Scientist: The target is a Nocardia antitoxin of the YwqK family, from a toxin-antitoxin system.

Target sequence: MQINADDDRLTEGPFGEVFYDGVPFTGEIVTTGADGRILASTLYRDGKEDGPESEWYPSGTPKVQGSFQHGEPIGHWKEWYPNGELAQHTYFESPGTVTWRKRRPTIWQNEVLREIRAHHRDSPDASATDESPS

Starting binder: RRRFRRRHLRFRRARRRAYFLANRLNRRFRRNGFDVLGPGVEVRRIDDDTFLLTITFLLKRGDSLFFAVFVFIV

In silico complex, binder last:
């Protein structure tokens, strides 16, 4: 199911989840330019990005290319300048970039909380906190 | 007027920045000898133009365990 991003039945939750008529959206959302050309395409499953994502400049040259899995970026992500030169290339190994275990994002967050509770009494001061404003 | 397109585009840009930063921090921790559980990335909309980025790590080195949290408002 392909929906234009201007469709007024689309809504966004506080964490960026997408609803269509109040139901978590599954399908493709496209953005079109003034001439009707597709300038962006994102696949969703159950309200979260899942699958390829592409963006183009109005000229038709690529702007962004990458993929999501359950709302998290995976694999190679590329961004280009309008002249076609590569501006940025980032690689994400797997959802959540977990070095010791592959987990679903929700399970990974719960696992982190469990580890914190297990260590709460022993090392409360071991942290690298950054509160710098941007 | 605010539309889904503009609001969601802003959200996705903020989230993309958060993941790029998280990836860079992850590499820095690994270079410094940590076994990294993470990054966990959460982006929450505070208002139309403002987002809270939270990046969390659980870091291990030997028998030591560290929790790192990075918070940004953009």
């Amino acid at each position: 199911m392909q929906i234009n991003a201007d469709d007024d039945r689309l809504t966004e939750g506080p964490f960026g989840e997408v609803f269509y008529d109040g139901v978590p959206f599954t399908g493709e959302i496209v953005t079109t330019g003034a001439d009707g050309r597709i300038l962006a395409s994102t696949l969703y499953r159950d309200g979260k990005e899942d699958g390829p994502e592409s963006e183009w400049y109005p000229s038709g040259t690529p702007k962004v290319q990458g993929s999501f899995q359950h709302g998290e970026p995976i694999g190679h992500w590329k961004e280009w300048y309008p002249n076609g030169e590569l501006a940025q290339h980032t690689y994400f190994e797997s959802p959540g970039t977990v070095t010791w275990r592959k987990r679903r994002p929700t399970i990974w967050q719960n696992e982190v909380l469990r580890e914190i509770r297990a260590h709460h009494r022993d090392s409360p001061d071991a942290s690298a906190t950054d509160e710098s404003p941007s | 007027r605010r539309r889904f397109r503009r609001r969601h585009l802003r959200f996705r840009r903020a989230r993309r920045r958060a993941y790029f930063l998280a990836n860079r921090l992850n590499r820095r921790f690994r270079r410094n000898g940590f076994d990294v559980l993470g990054p966990g990335v959460e982006v929450r909309r505070i208002d139309d133009d403002t987002f809270l980025l939270t990046i969390t790590f659980l870091l291990k080195r030997g028998d030591s365990l560290f929790f790192a949290v990075f918070v940004f408002i953009v």

Colleague: Every structure and binding outcome here is a computed prediction, with no measured affinity behind it.

Scientist: What does F11→L/F72→L do to the binder?

Colleague: F11, in the first helix, rests against the target's E12, F15 and G16, while F72, in the fourth strand, has no lasting contact. The predicted effect is neutral. L11 keeps only E12, and in a shifted pose the binder's R44 and R45 lose contacts with the target's F15 and P14. New hydrogen bonds from its R5 and R15 to the target backbone may compensate. We keep the starting design as the current lead.

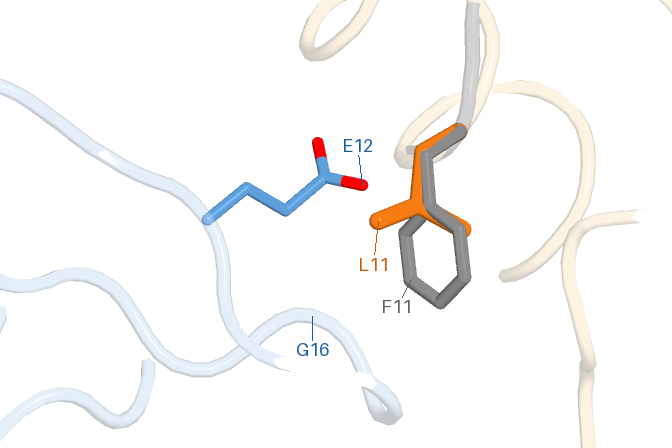
F11→L near the target's E12 and G16, with the old binder laid onto the new pose: old side chain gray, new one orange, target residues blue. In every panel, a dashed line is a polar contact in that particular model; some don't hold up in repeat predictions, and the text doesn't count them.

Scientist: And F4→L?

Colleague: F4, early in the same helix, nestles among the target's A5, L10, T11, E12, V18 and I29. The mutation is expected to reduce affinity, so it is dropped. No reliable pose emerges, which leaves the new contacts unknown. Probably the broad aromatic ring covers this largely nonpolar patch in a way the smaller, branched leucine cannot.

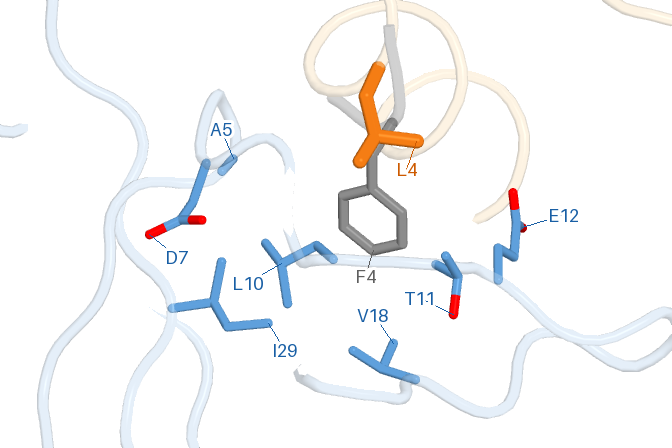
F4→L with target residues including A5, L10, V18 and I29.

Scientist: What about V74→M?

Colleague: V74 ends the fourth strand and makes no consistent contact with the target. Predicted binding is about the same. The pose moves, but methionine finds no partner either, and valine stays.

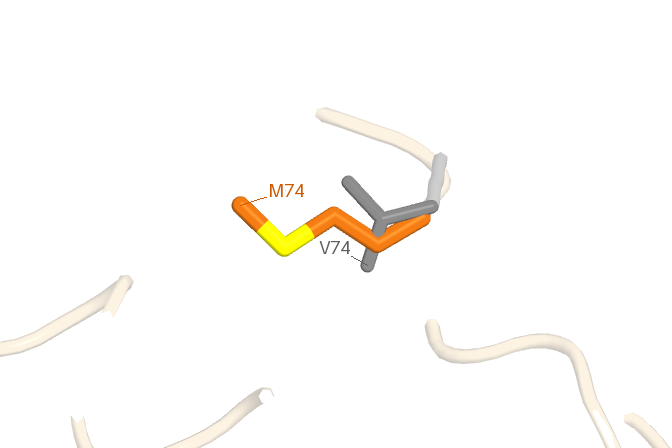
V74→M, with the old binder laid onto the new pose and no target residue near enough to draw.

Scientist: Suppose the design carries F4→L/N26→D.

Colleague: That replaces the ring on the target's patch around L10, V18 and I29, along with a helix asparagine that has no regular partner. The pair is predicted to diminish binding and is set aside. Again the pose is uncertain. F4→L does this by itself, so we learn little about the aspartate.

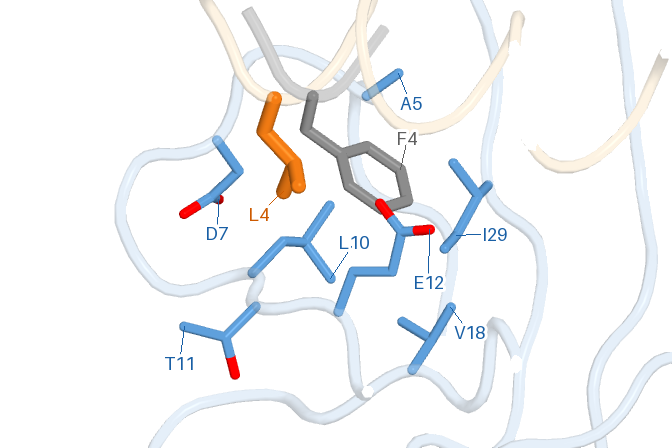
F4→L from the paired design, with target residues including L10, E12, V18 and I29.

Scientist: How does F20→Y fare?

Colleague: F20, farther along the helix, lies against the target's Q88, T90 and F92. The predicted effect is positive, and this becomes the current lead. Tyrosine preserves that packing and adds a hydrogen bond to the target's E79, although the binder's L58 leaves the target's W100 as the pose adjusts. The site seems to suit a ring with a polar tip, since a carboxylate is within reach of the hydroxyl.

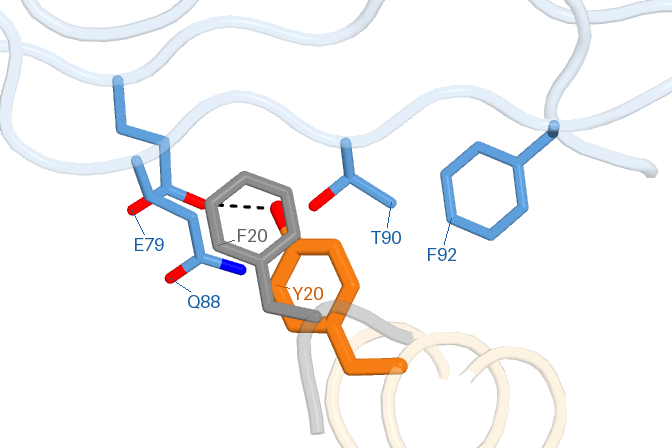
F20→Y with the target's E79, Q88, T90 and F92.

Scientist: With Y20 in place, what does R2→A do?

Colleague: R2 sits in the loop before the helix, without a stable target contact. Affinity is expected to hold level. Alanine makes no contact either, and the binder's L37 slips off the target's W100 at no evident cost. R2 is retained.

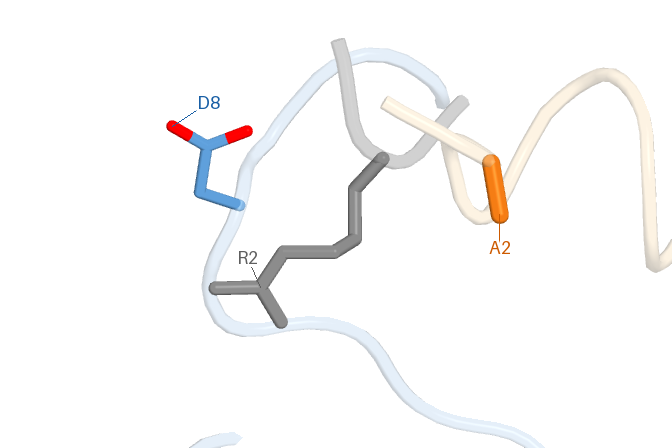
R2→A near the target's D8.

Scientist: And E42→R/F72→E?

Colleague: E42, in the second strand, leans on the target's F15, and F72 has no steady partner. Together the mutations are expected to reduce affinity, so neither is kept. R42 still meets F15, E72 engages nothing, and the binder's L58 regains the target's W100, so the contacts don't explain the loss. Either the charge reversal or a new charge on a hydrophobic strand could be responsible.

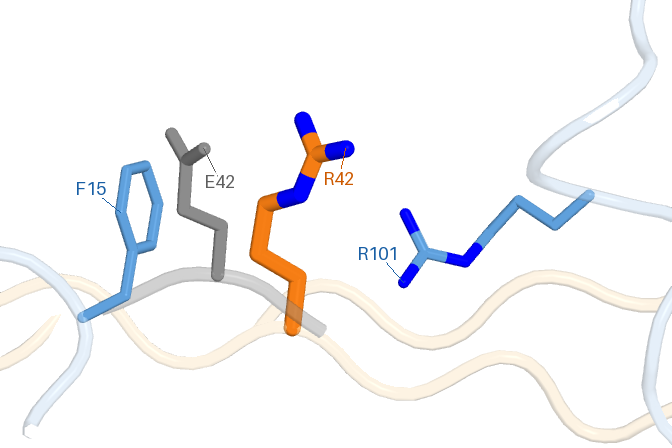
E42→R with the target's F15 and R101.

Scientist: What happens with R15→K/F72→A?

Colleague: The helix residue R15 forms a salt bridge with the target's E49, while F72 again has no lasting contact. This design is predicted to boost binding and takes over as the current lead. K15 keeps the bridge and adds a hydrogen bond to the backbone of the target's G71, and A72 stays out of the interface. As the pose shifts, the binder's Y20 settles against E79 and its R12 loses a hydrogen bond to T42. The shorter lysine may fit here more neatly, but neither mutation appears alone, so the credit can't be assigned.

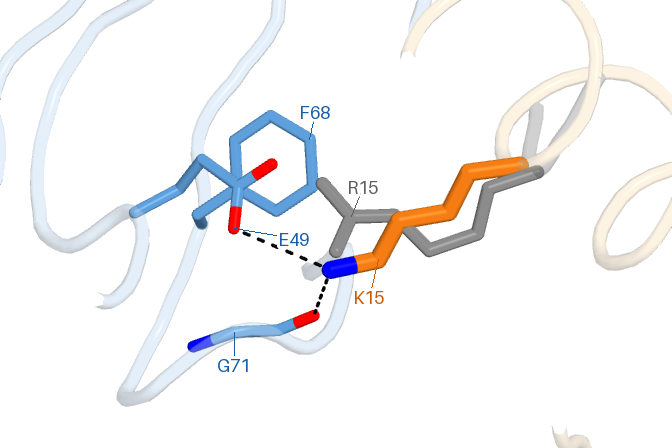
R15→K with the target's E49, F68 and G71, the old binder laid onto the new pose.

Scientist: Building on that, how about L65→N/V69→A?

Colleague: Both are in the fourth strand, where L65 touches the target's E115 and V69 has no regular contact. No real change in binding is predicted. Neither replacement holds on to the target, while the binder's N23 comes to rest on T90, perhaps offsetting the lost contact. The current lead stands.

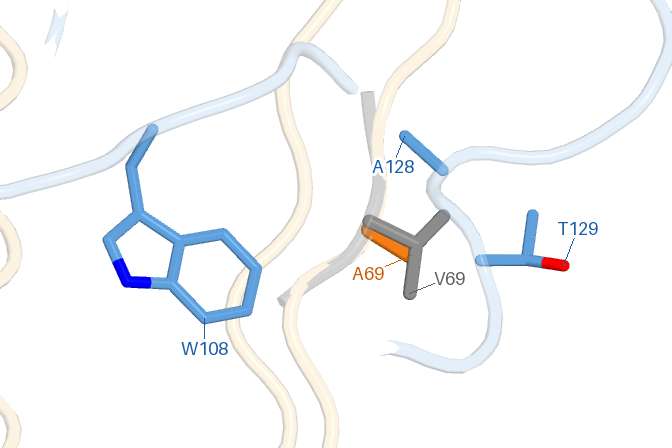
V69→A with the target's W108, A128 and T129.

Scientist: And V71→I?

Colleague: V71, on the same strand, doesn't engage the target. The predicted effect is negligible. Isoleucine adds a carbon but reaches nothing new, and it isn't adopted.

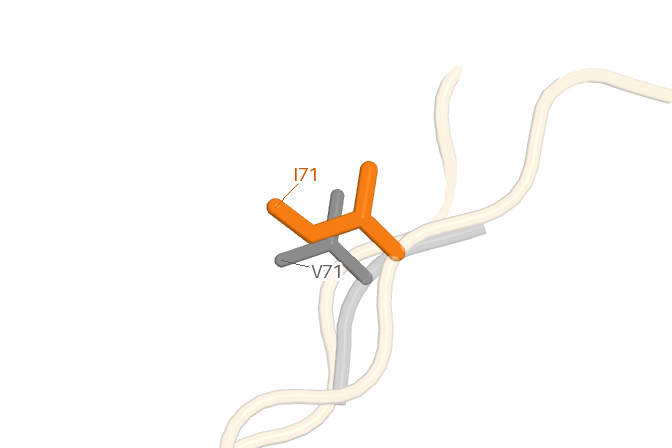
V71→I, with no target residue near enough to draw.

Scientist: What does L58→Y give?

Colleague: In the current lead, this third-strand leucine lies against the target's V112. Expected affinity is essentially unchanged, so leucine remains. The pose shifts and tyrosine finds no stable partner, suggesting that the V112 contact contributes little.

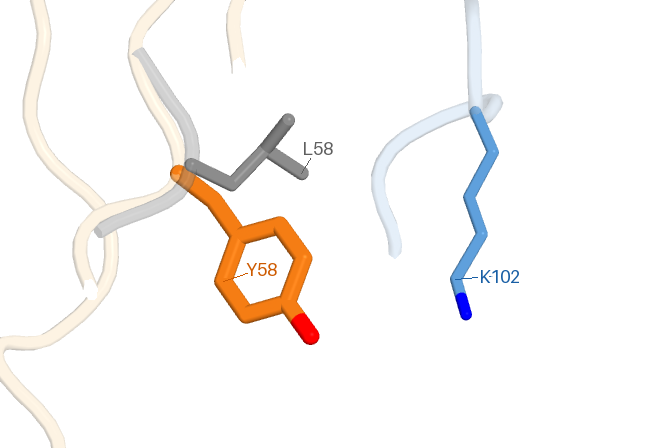
L58→Y near the target's K102.

Scientist: Consider R13→K/L37→W.

Colleague: R13, in the helix, is close to another positive charge, the target's K63. L37, in the first strand, touches the target's W100. Binding is predicted to stay about level, and the pair isn't carried forward. K13 has no persistent contact, and W37 only grazes W100. Relief from repulsion might balance poorer packing, or both may simply be minor.

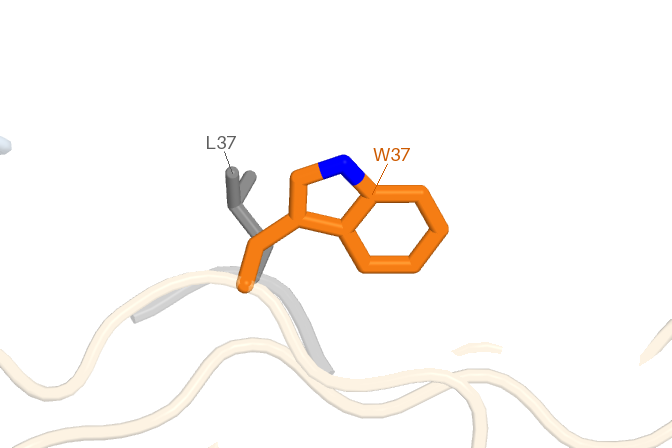
L37→W, with the old binder laid onto the new pose and no target residue near enough to draw.

Scientist: What about K15→S/F67→P?

Colleague: K15 has its salt bridge to the target's E49 and its hydrogen bond to G71. F67, in the fourth strand, just brushes the target's W108 and D130. The predicted effect is neutral, leaving the current lead in place. Serine loses both of lysine's interactions, while proline meets the target's I116. Other contacts rearrange: the binder's R12 and N23 gain hydrogen bonds to T42 and the Y91 backbone, and its Y20 and L37 lose some packing. Such exchanges may mask a cost, but K15 doesn't look indispensable.

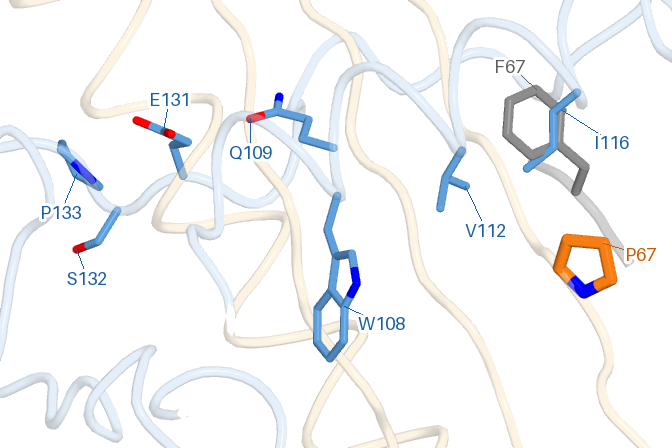
F67→P with target residues including W108, V112 and I116.

Scientist: And R7→Q/L58→V?

Colleague: R7, in the helix, makes only a glancing contact with the target's E12, and L58 rests on its V112. Affinity is expected to be much the same. Glutamine skims E12 as arginine did, and valine moves to the target's I116, apparently trading one small hydrophobic contact for another. Neither is kept.

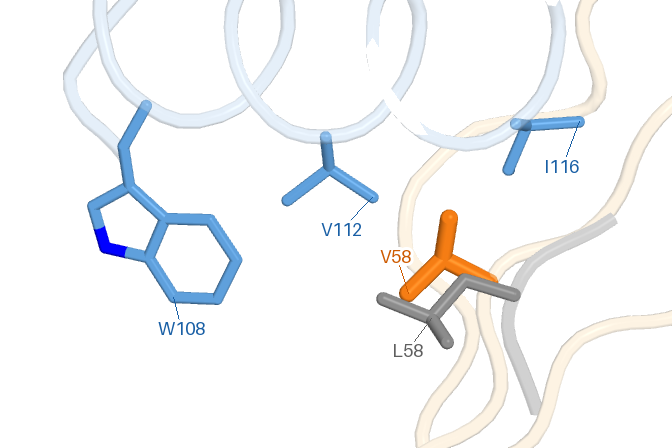
L58→V with the target's W108, V112 and I116.

Scientist: How does H8→W come out?

Colleague: H8, a helical turn beyond F4, hydrogen-bonds to the target's E12 and Y44 and touches its V18. The mutation is expected to enhance affinity, and the design becomes the current lead. Tryptophan gives up E12 and V18 but keeps a hydrogen bond to Y44 and spreads across A5, I29, T31, A40 and T42. In the adjusted pose, the binder's L9 also reaches T31, and its K15 lies against E49 and F68. The larger indole probably buries surface that histidine leaves uncovered, while still offering a hydrogen-bond donor.

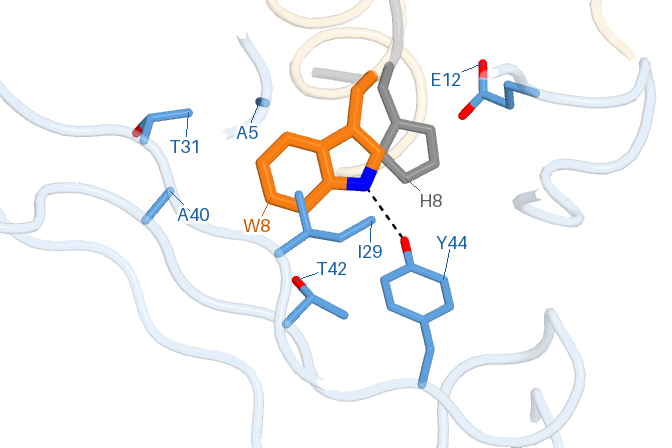
H8→W with target residues including I29, T31, A40, T42 and Y44.

Scientist: With W8 included, what does F11→Y do?

Colleague: F11 still sits against the target's E12, F15 and G16. The predicted effect is neither positive nor negative, so phenylalanine stays. Tyrosine keeps F15 and G16 and hydrogen-bonds to the F15 backbone, but loses the packing on E12. That may be an even trade, and it shows that an added hydrogen bond need not bring a gain.

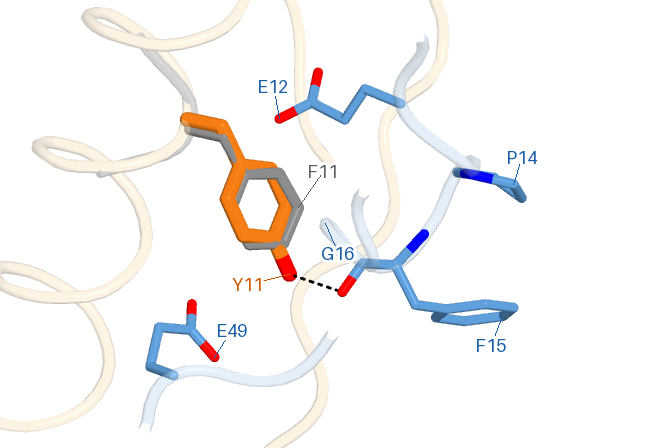
F11→Y with target residues including E12, F15 and G16.

Scientist: And D63→N?

Colleague: D63 is in a binder loop with no enduring target contact. Predicted binding is about unchanged. The pose moves, but asparagine finds no partner, so removing the charge seems immaterial and D63 remains.

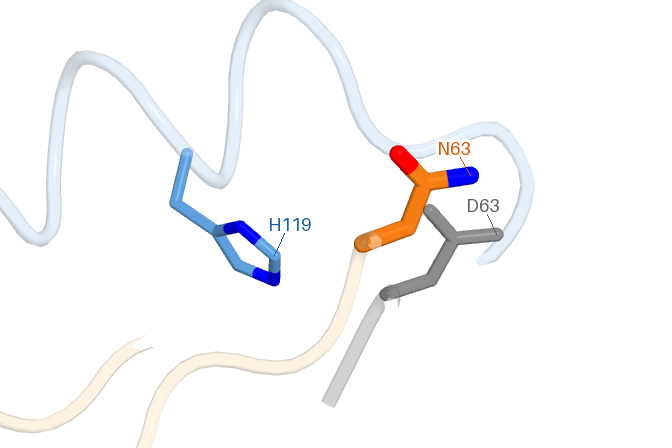
D63→N near the target's H119.

Scientist: Which design is best overall?

Colleague: The one carrying H8→W/R15→K/F20→Y/F72→A. It has a confidently modelled interface and is predicted to bind far better than the starting design.

Final binder: RRRFRRRWLRFRRAKRRAYYLANRLNRRFRRNGFDVLGPGVEVRRIDDDTFLLTITFLLKRGDSLFFAVFVAIV

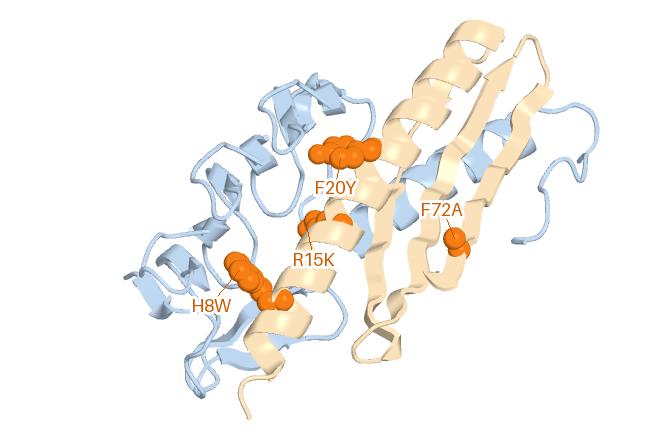
The whole final complex, with the target pale blue, the binder pale orange and side chains that differ from the start as orange spheres.

Scientist: So what does this target want from a binder?

Colleague: The predictions favor a helix with aromatic side chains at both ends of its binding face and positive charges between them. At binder position 4 they favor phenylalanine over leucine, against the target's L10, V18 and I29. Position 8 suits tryptophan, which covers the neighboring surface and bonds to Y44. Position 20 suits tyrosine, which lies on Q88, T90 and F92 and bonds to E79, with the binder's Y19 alongside on P73 and F92.

In between, the binder's R12, K15, R16 and R17 pair with the target's acidic E49, E53, E55 and E79, though the value of each bridge is not isolated. Position 11 accepts leucine or tyrosine without predicted gain. The second strand adds contacts around the target's P14 and F15, while most changes in the other strands and loops make little predicted difference. The things to avoid are leucine at position 4 and the combination E42→R/F72→E.